A tryptophan in a loop of the target, an NlpC/P60 domain-containing protein from Mycobacteriaceae, is the landmark of this site, and an 87-residue helical minibinder gathers several side chains around it. The structures and binding effects described here are model predictions, so experiments might show something different.

Target sequence: MAPEAPGGGGGGAATAVQAALTQVGTPYVWGGAAPGGFDCSGLVMWAFHQAGINLPHSSQAQANGGQPVALSDLQPGDVLTFYSDASHSGIYVGDGMMIHSSTYGQPVRVVPMTSSGPIHNARRY

Starting binder: MSEARRERLLEELVRYFHLMSQYLIEQGLMSPEVSEAGNRFIQSVLDAHDREDLRAILALIDAFDRQFPQLHPRLERMRRVVEEAMQ

Predicted starting complex, target first:
Amino acid sequence: MAPEAPGGGGGGAATAVQAALTQVGTPYVWGGAAPGGFDCSGLVMWAFHQAGINLPHSSQAQANGGQPVALSDLQPGDVLTFYSDASHSGIYVGDGMMIHSSTYGQPVRVVPMTSSGPIHNARRY
Amino acid sequence: MSEARRERLLEELVRYFHLMSQYLIEQGLMSPEVSEAGNRFIQSVLDAHDREDLRAILALIDAFDRQFPQLHPRLERMRRVVEEAMQ
Repeated sequence: MAPEAPGGGGGGAATAVQAALTQVGTPYVWGGAAPGGFDCSGLVMWAFHQAGINLPHSSQAQANGGQPVALSDLQPGDVLTFYSDASHSGIYVGDGMMIHSSTYGQPVRVVPMTSSGPIHNARRY
Repeated sequence: MSEARRERLLEELVRYFHLMSQYLIEQGLMSPEVSEAGNRFIQSVLDAHDREDLRAILALIDAFDRQFPQLHPRLERMRRVVEEAMQ
């Protein structure tokens, strides 16, 4: 029997990714955290909540929780944060791509992880 | 201004939009009404940025600062970023 992963494992990550993907096309709403409108950390928080994992509605706090992940070791469901102050966040979905809600006028969409500025870090929840 | 400078300014503005919403949420001050005011502010700033009207951006920052004094430190930094782009 394979050892269980500490802290919740990959089933939660797969659920979070799938939940986020159902929201492609949803508008950006400043302060939003529910279907109908998300900001960046609101989408991440909402997606993980569908997997039973409670993240704060803060990209800066999302950059400090869970387990650190080297960028060479990214797996779908890892949370990416951006800029030196971790002011933006998204969810890695594989193949160098992430899903995020970036700003007003830009719907939730899957984009290259390199398209949002310098990566701050990656965290696994 | 150059395309590169304009893009850097846009990235900075968007970062401050994120930081401000996260602060208000942390303080328990986000509501549908505050969210709507923030969305109007962001839309106006992005429209002014598209026109390269940096004086309009400064005026919008000042108005938002009066409306949400709790955001003053973040809006002051945002203002300075815009002022640097004007030089």

Each step makes a replacement in the template, the best binder so far, and is judged against it.

What happens when binder Leu46, in the second helix, changes to His?

Prediction: Affinity is expected to rise greatly, and this design becomes the template. Leucine rests against target Tyr104, while histidine touches both Tyr104 and neighboring Thr103. A flat ring may suit the tyrosine better than a branched chain does.

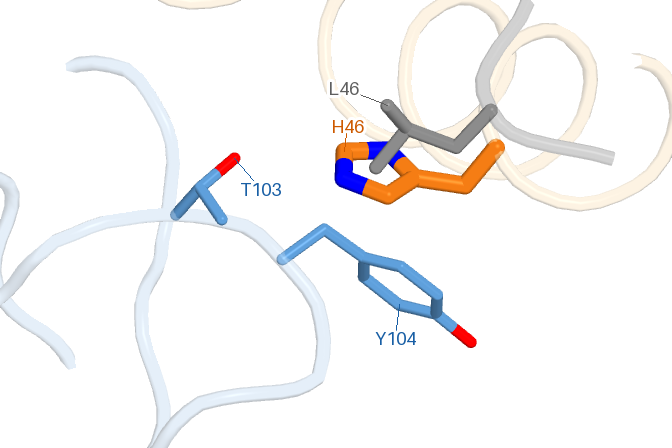
Leu46 to His beside target Thr103 and Tyr104, with the old side chain gray, the new one orange and target residues blue. In every panel, a dashed line is a polar contact in that particular model; only those that persist from model to model count as bonds in the text.

How does His46 to Pro fare?

Prediction: It is predicted to impair binding severely. Proline loses hold of target Thr103 and Tyr104, and binder Glu11 and Val14 lose contacts too. Lacking a backbone amide hydrogen, proline may also distort the helix.

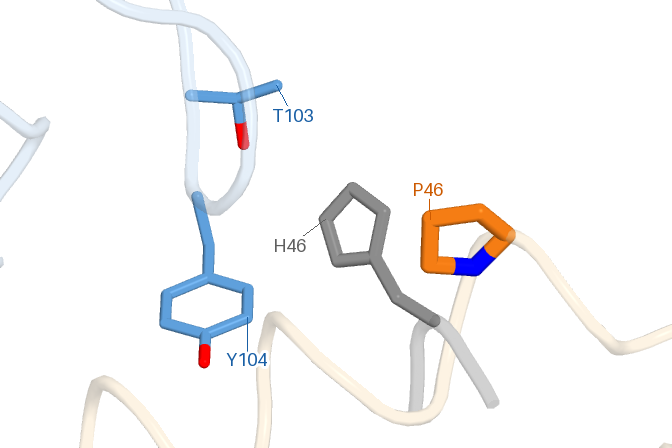
His46 to Pro, with target Thr103 and Tyr104.

What does Leu19 to Lys do in the first helix?

Prediction: Expected affinity stays about the same, so leucine remains. Lysine keeps the contact with target Ser87 and adds a salt bridge to Asp85. The cost of pulling charged groups from water may offset that attraction.

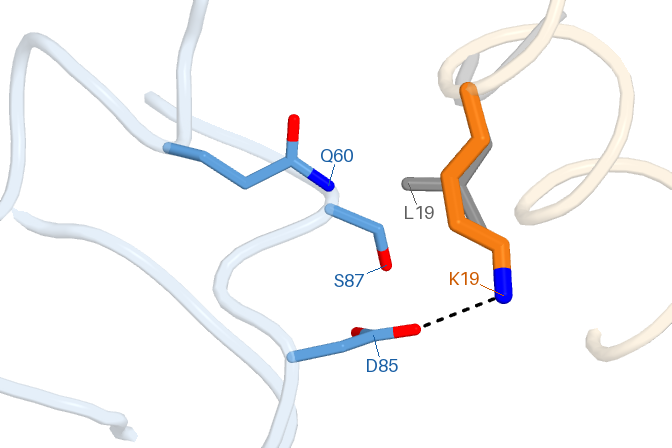
Leu19 to Lys, with target Gln60, Asp85 and Ser87.

And Phe17 to Met, in the same helix?

Prediction: Modelled binding is essentially unchanged, and phenylalanine stays. Both residues make a backbone hydrogen bond to target Trp30, which presumably needs no particular side chain.

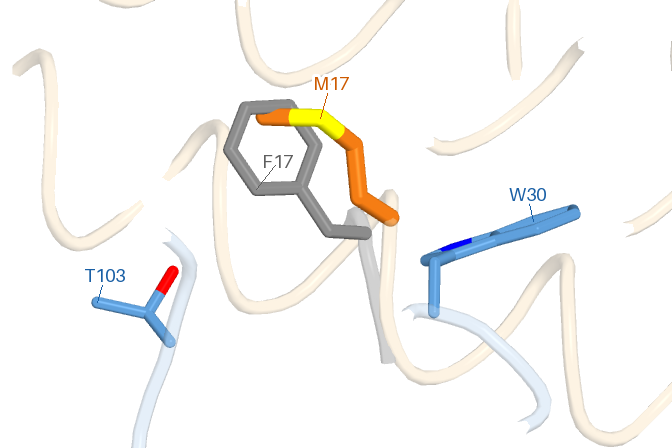
Phe17 to Met, with target Trp30 and Thr103.

What follows from His18 to Ile?

Prediction: A large drop in affinity is expected. This first-helix histidine nestles among target Tyr28, Cys40, Ser87 and His88, hydrogen bonding to Tyr28 and the Ser102 backbone. Isoleucine only grazes target Trp30 and Ser87. The pocket appears to need a polar ring, whose bonds a hydrocarbon cannot supply.

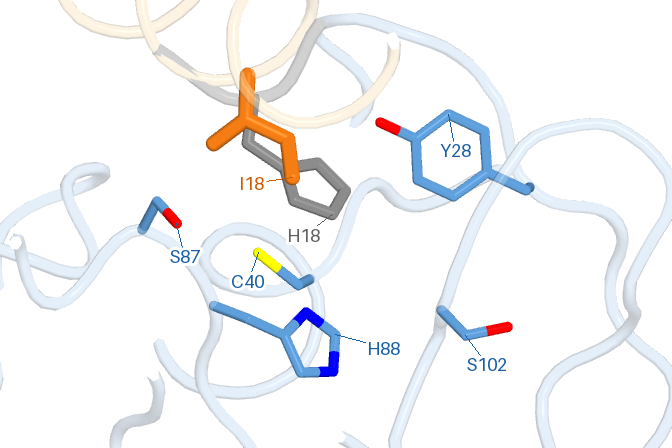
His18 to Ile, with target Tyr28, Cys40, Ser87, His88 and Ser102.

One turn earlier, what about Val14 to His?

Prediction: This is predicted to impair binding sharply. Either residue touches target Thr103, but binder His18 now loses its packing against target Ser87 and His88. The larger, polar ring may push the helix out of position.

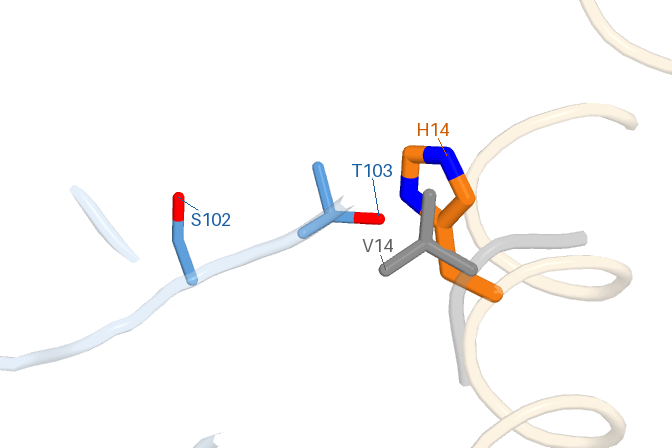
Val14 to His, with target Ser102 and Thr103.

How does Ser21 to His affect the first helix's fit?

Prediction: Expected affinity falls steeply. Serine lies against target Trp30; histidine also reaches Gly31 and His57 and hydrogen bonds to Asp39. Yet binder His18 loses packing against target Tyr28 and Ser87, and binder Gln22 loses its bond to target Ser58. The added bulk probably gains local contacts at its neighbors' expense.

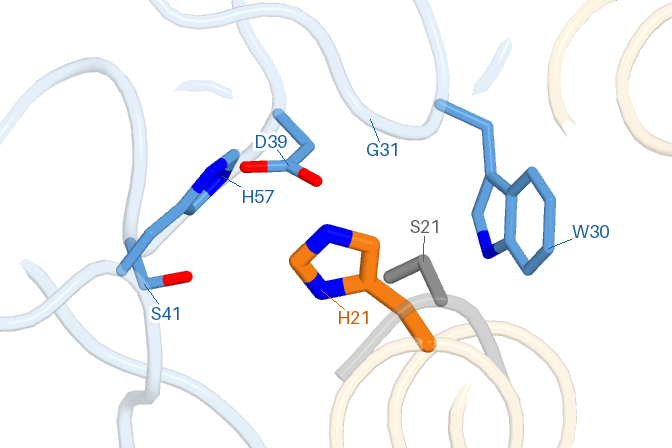
Ser21 to His, with target Trp30, Gly31, Asp39 and His57.

What comes of His46 to Phe?

Prediction: Little changes in predicted binding, and histidine stays. Phenylalanine keeps the contact with target Tyr104 but not Thr103. Since both rings serve and leucine does less well, an aromatic face beside the tyrosine seems to be what counts.

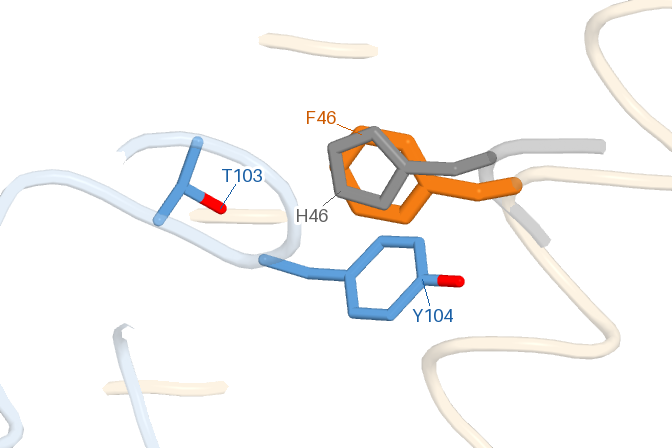
His46 to Phe, with target Thr103 and Tyr104.

What is the effect of Leu19 to Pro?

Prediction: Binding is predicted to be badly impaired. Proline scarcely reaches target Ser87, and the hydrogen bonds from binder His18 to target Tyr28 and binder Glu11 to target Tyr83 disappear. A kink in the first helix could explain these wider losses.

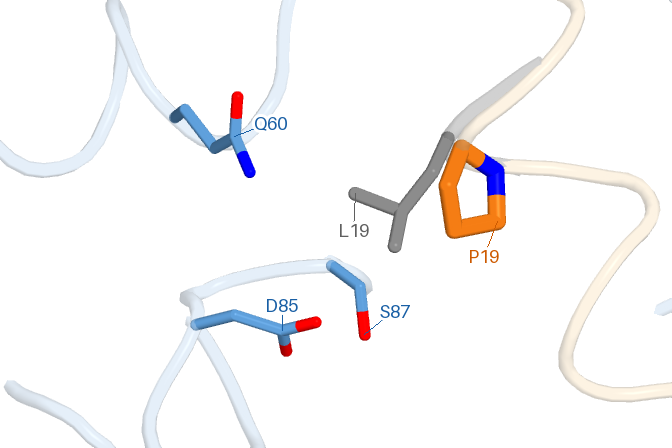
Leu19 to Pro, with target Gln60, Asp85 and Ser87.

How about Arg15 to Ile, also in that helix?

Prediction: The replacement is expected to reduce affinity. Arginine lies along target Tyr83, forms a salt bridge with Asp85 and hydrogen bonds to Ser87. Isoleucine retains only the tyrosine contact, suggesting that the long, charged side chain matters here.

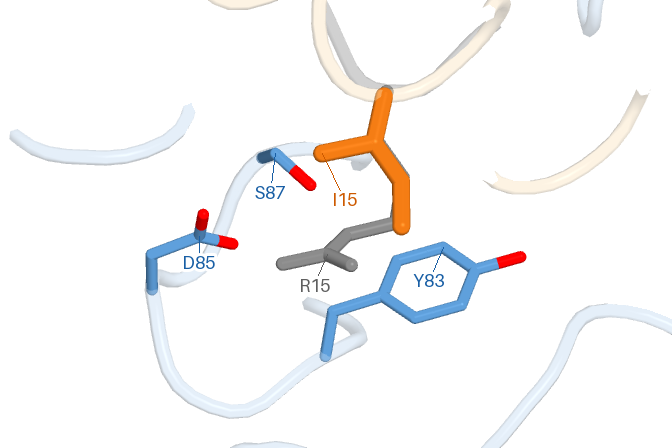
Arg15 to Ile, with target Tyr83, Asp85 and Ser87.

In the second helix, what does Gln43 to Arg do?

Prediction: Computed binding holds about level, and glutamine is retained. Arginine still leans on target Tyr104 but lacks glutamine's hydrogen bond to it, so that bond appears dispensable.

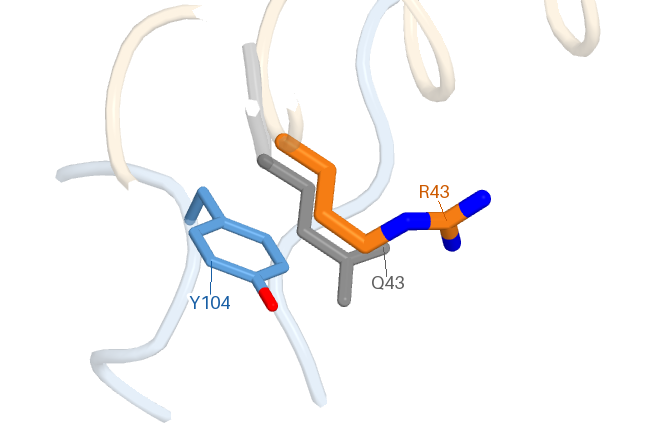
Gln43 to Arg, with target Tyr104.

What happens with Leu19 to Ser?

Prediction: It is predicted to impair binding. Serine makes no lasting contact with the target, whereas leucine and lysine both reach its Ser87. Those longer side chains also favor a helix more than serine or proline, so reach and helix stability may both contribute.

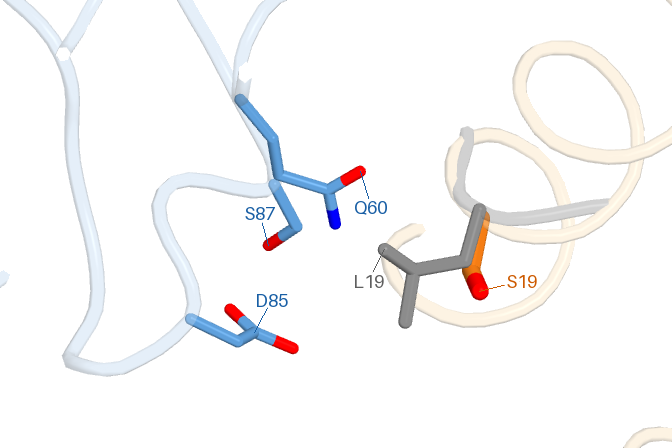
Leu19 to Ser, with target Gln60, Asp85 and Ser87.

In the loop after the first helix, how does Met30 to Ile fare?

Prediction: Lower affinity is expected. Methionine touches target Trp30 and Gly31, while isoleucine touches only the glycine. Other binder residues gain contact with the tryptophan, but binder His18 loses some packing. A flexible, unbranched chain probably fits this spot better.

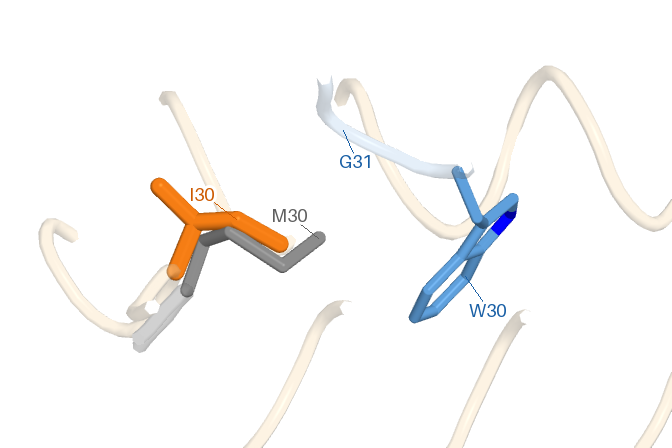
Met30 to Ile, with target Trp30 and Gly31.

What results from Val14 to Ile?

Prediction: Predicted affinity hardly moves, so valine stays. Both meet target Thr103, which suggests that a slightly larger aliphatic group fits where histidine does not.

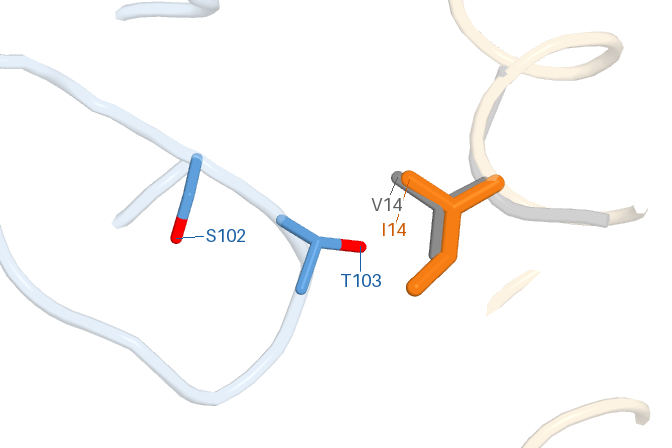
Val14 to Ile, with target Ser102 and Thr103.

And Leu24 to Phe, late in the first helix?

Prediction: No appreciable change in binding is expected, and leucine is kept. Either hydrophobic side chain sits against target Trp30. Binder Glu26 gains a hydrogen bond to target Ser58, without evident benefit.

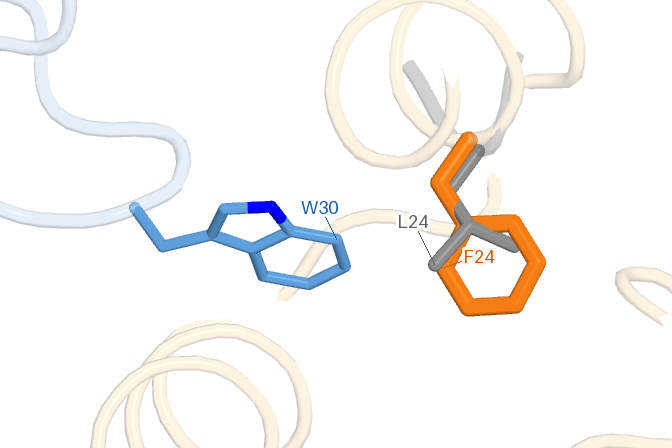
Leu24 to Phe, with target Trp30.

What does Val34 to Leu do, early in the second helix?

Prediction: It is predicted to improve binding, and it joins the template. Both residues only brush target Trp30. Elsewhere, binder Glu26 gains the bond to target Ser58, while binder Ser35 loses one to the target Trp30 backbone. These contacts do not explain the gain; leucine's stronger preference for helices might.

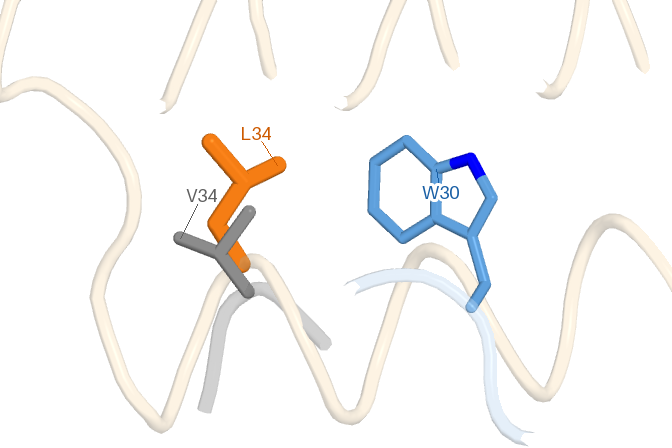
Val34 to Leu, with target Trp30.

The best design carries Leu46 to His and Val34 to Leu, and is predicted to bind far better than the starting binder.

Final binder: MSEARRERLLEELVRYFHLMSQYLIEQGLMSPELSEAGNRFIQSVHDAHDREDLRAILALIDAFDRQFPQLHPRLERMRRVVEEAMQ

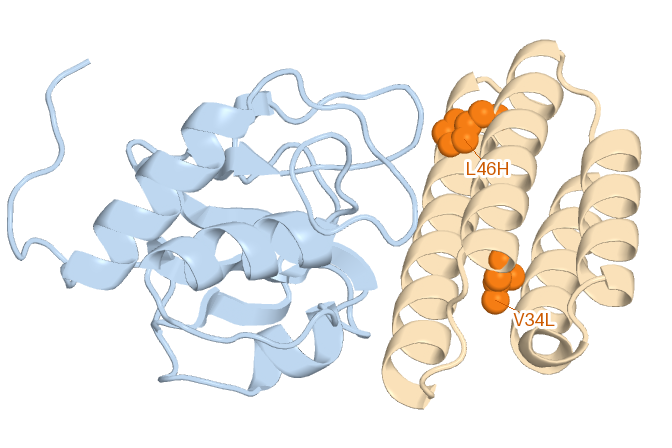
The whole final complex, target pale blue and binder pale orange, with side chains that differ from the start as orange spheres.

For this target, the predictions favor a first helix anchored by His18 in the pocket lined by target Tyr28, Cys40 and His88, with Arg15 pairing with target Asp85. Binder Gln22, untested here, hydrogen bonds to the target's Ser58 to Gln60 stretch. Around this core, the binder does best with a compact aliphatic residue at 14, a longer helix-friendly one at 19 and a small one at 21. Target Trp30 is well served by binder Met30 and a hydrophobic residue at 24. In the second helix, the predictions favor leucine at 34 and an aromatic ring at 46, beside target Tyr104. They argue against proline in either helix, histidine at 14 or 21, serine at 19, and isoleucine at 15, 18 or 30.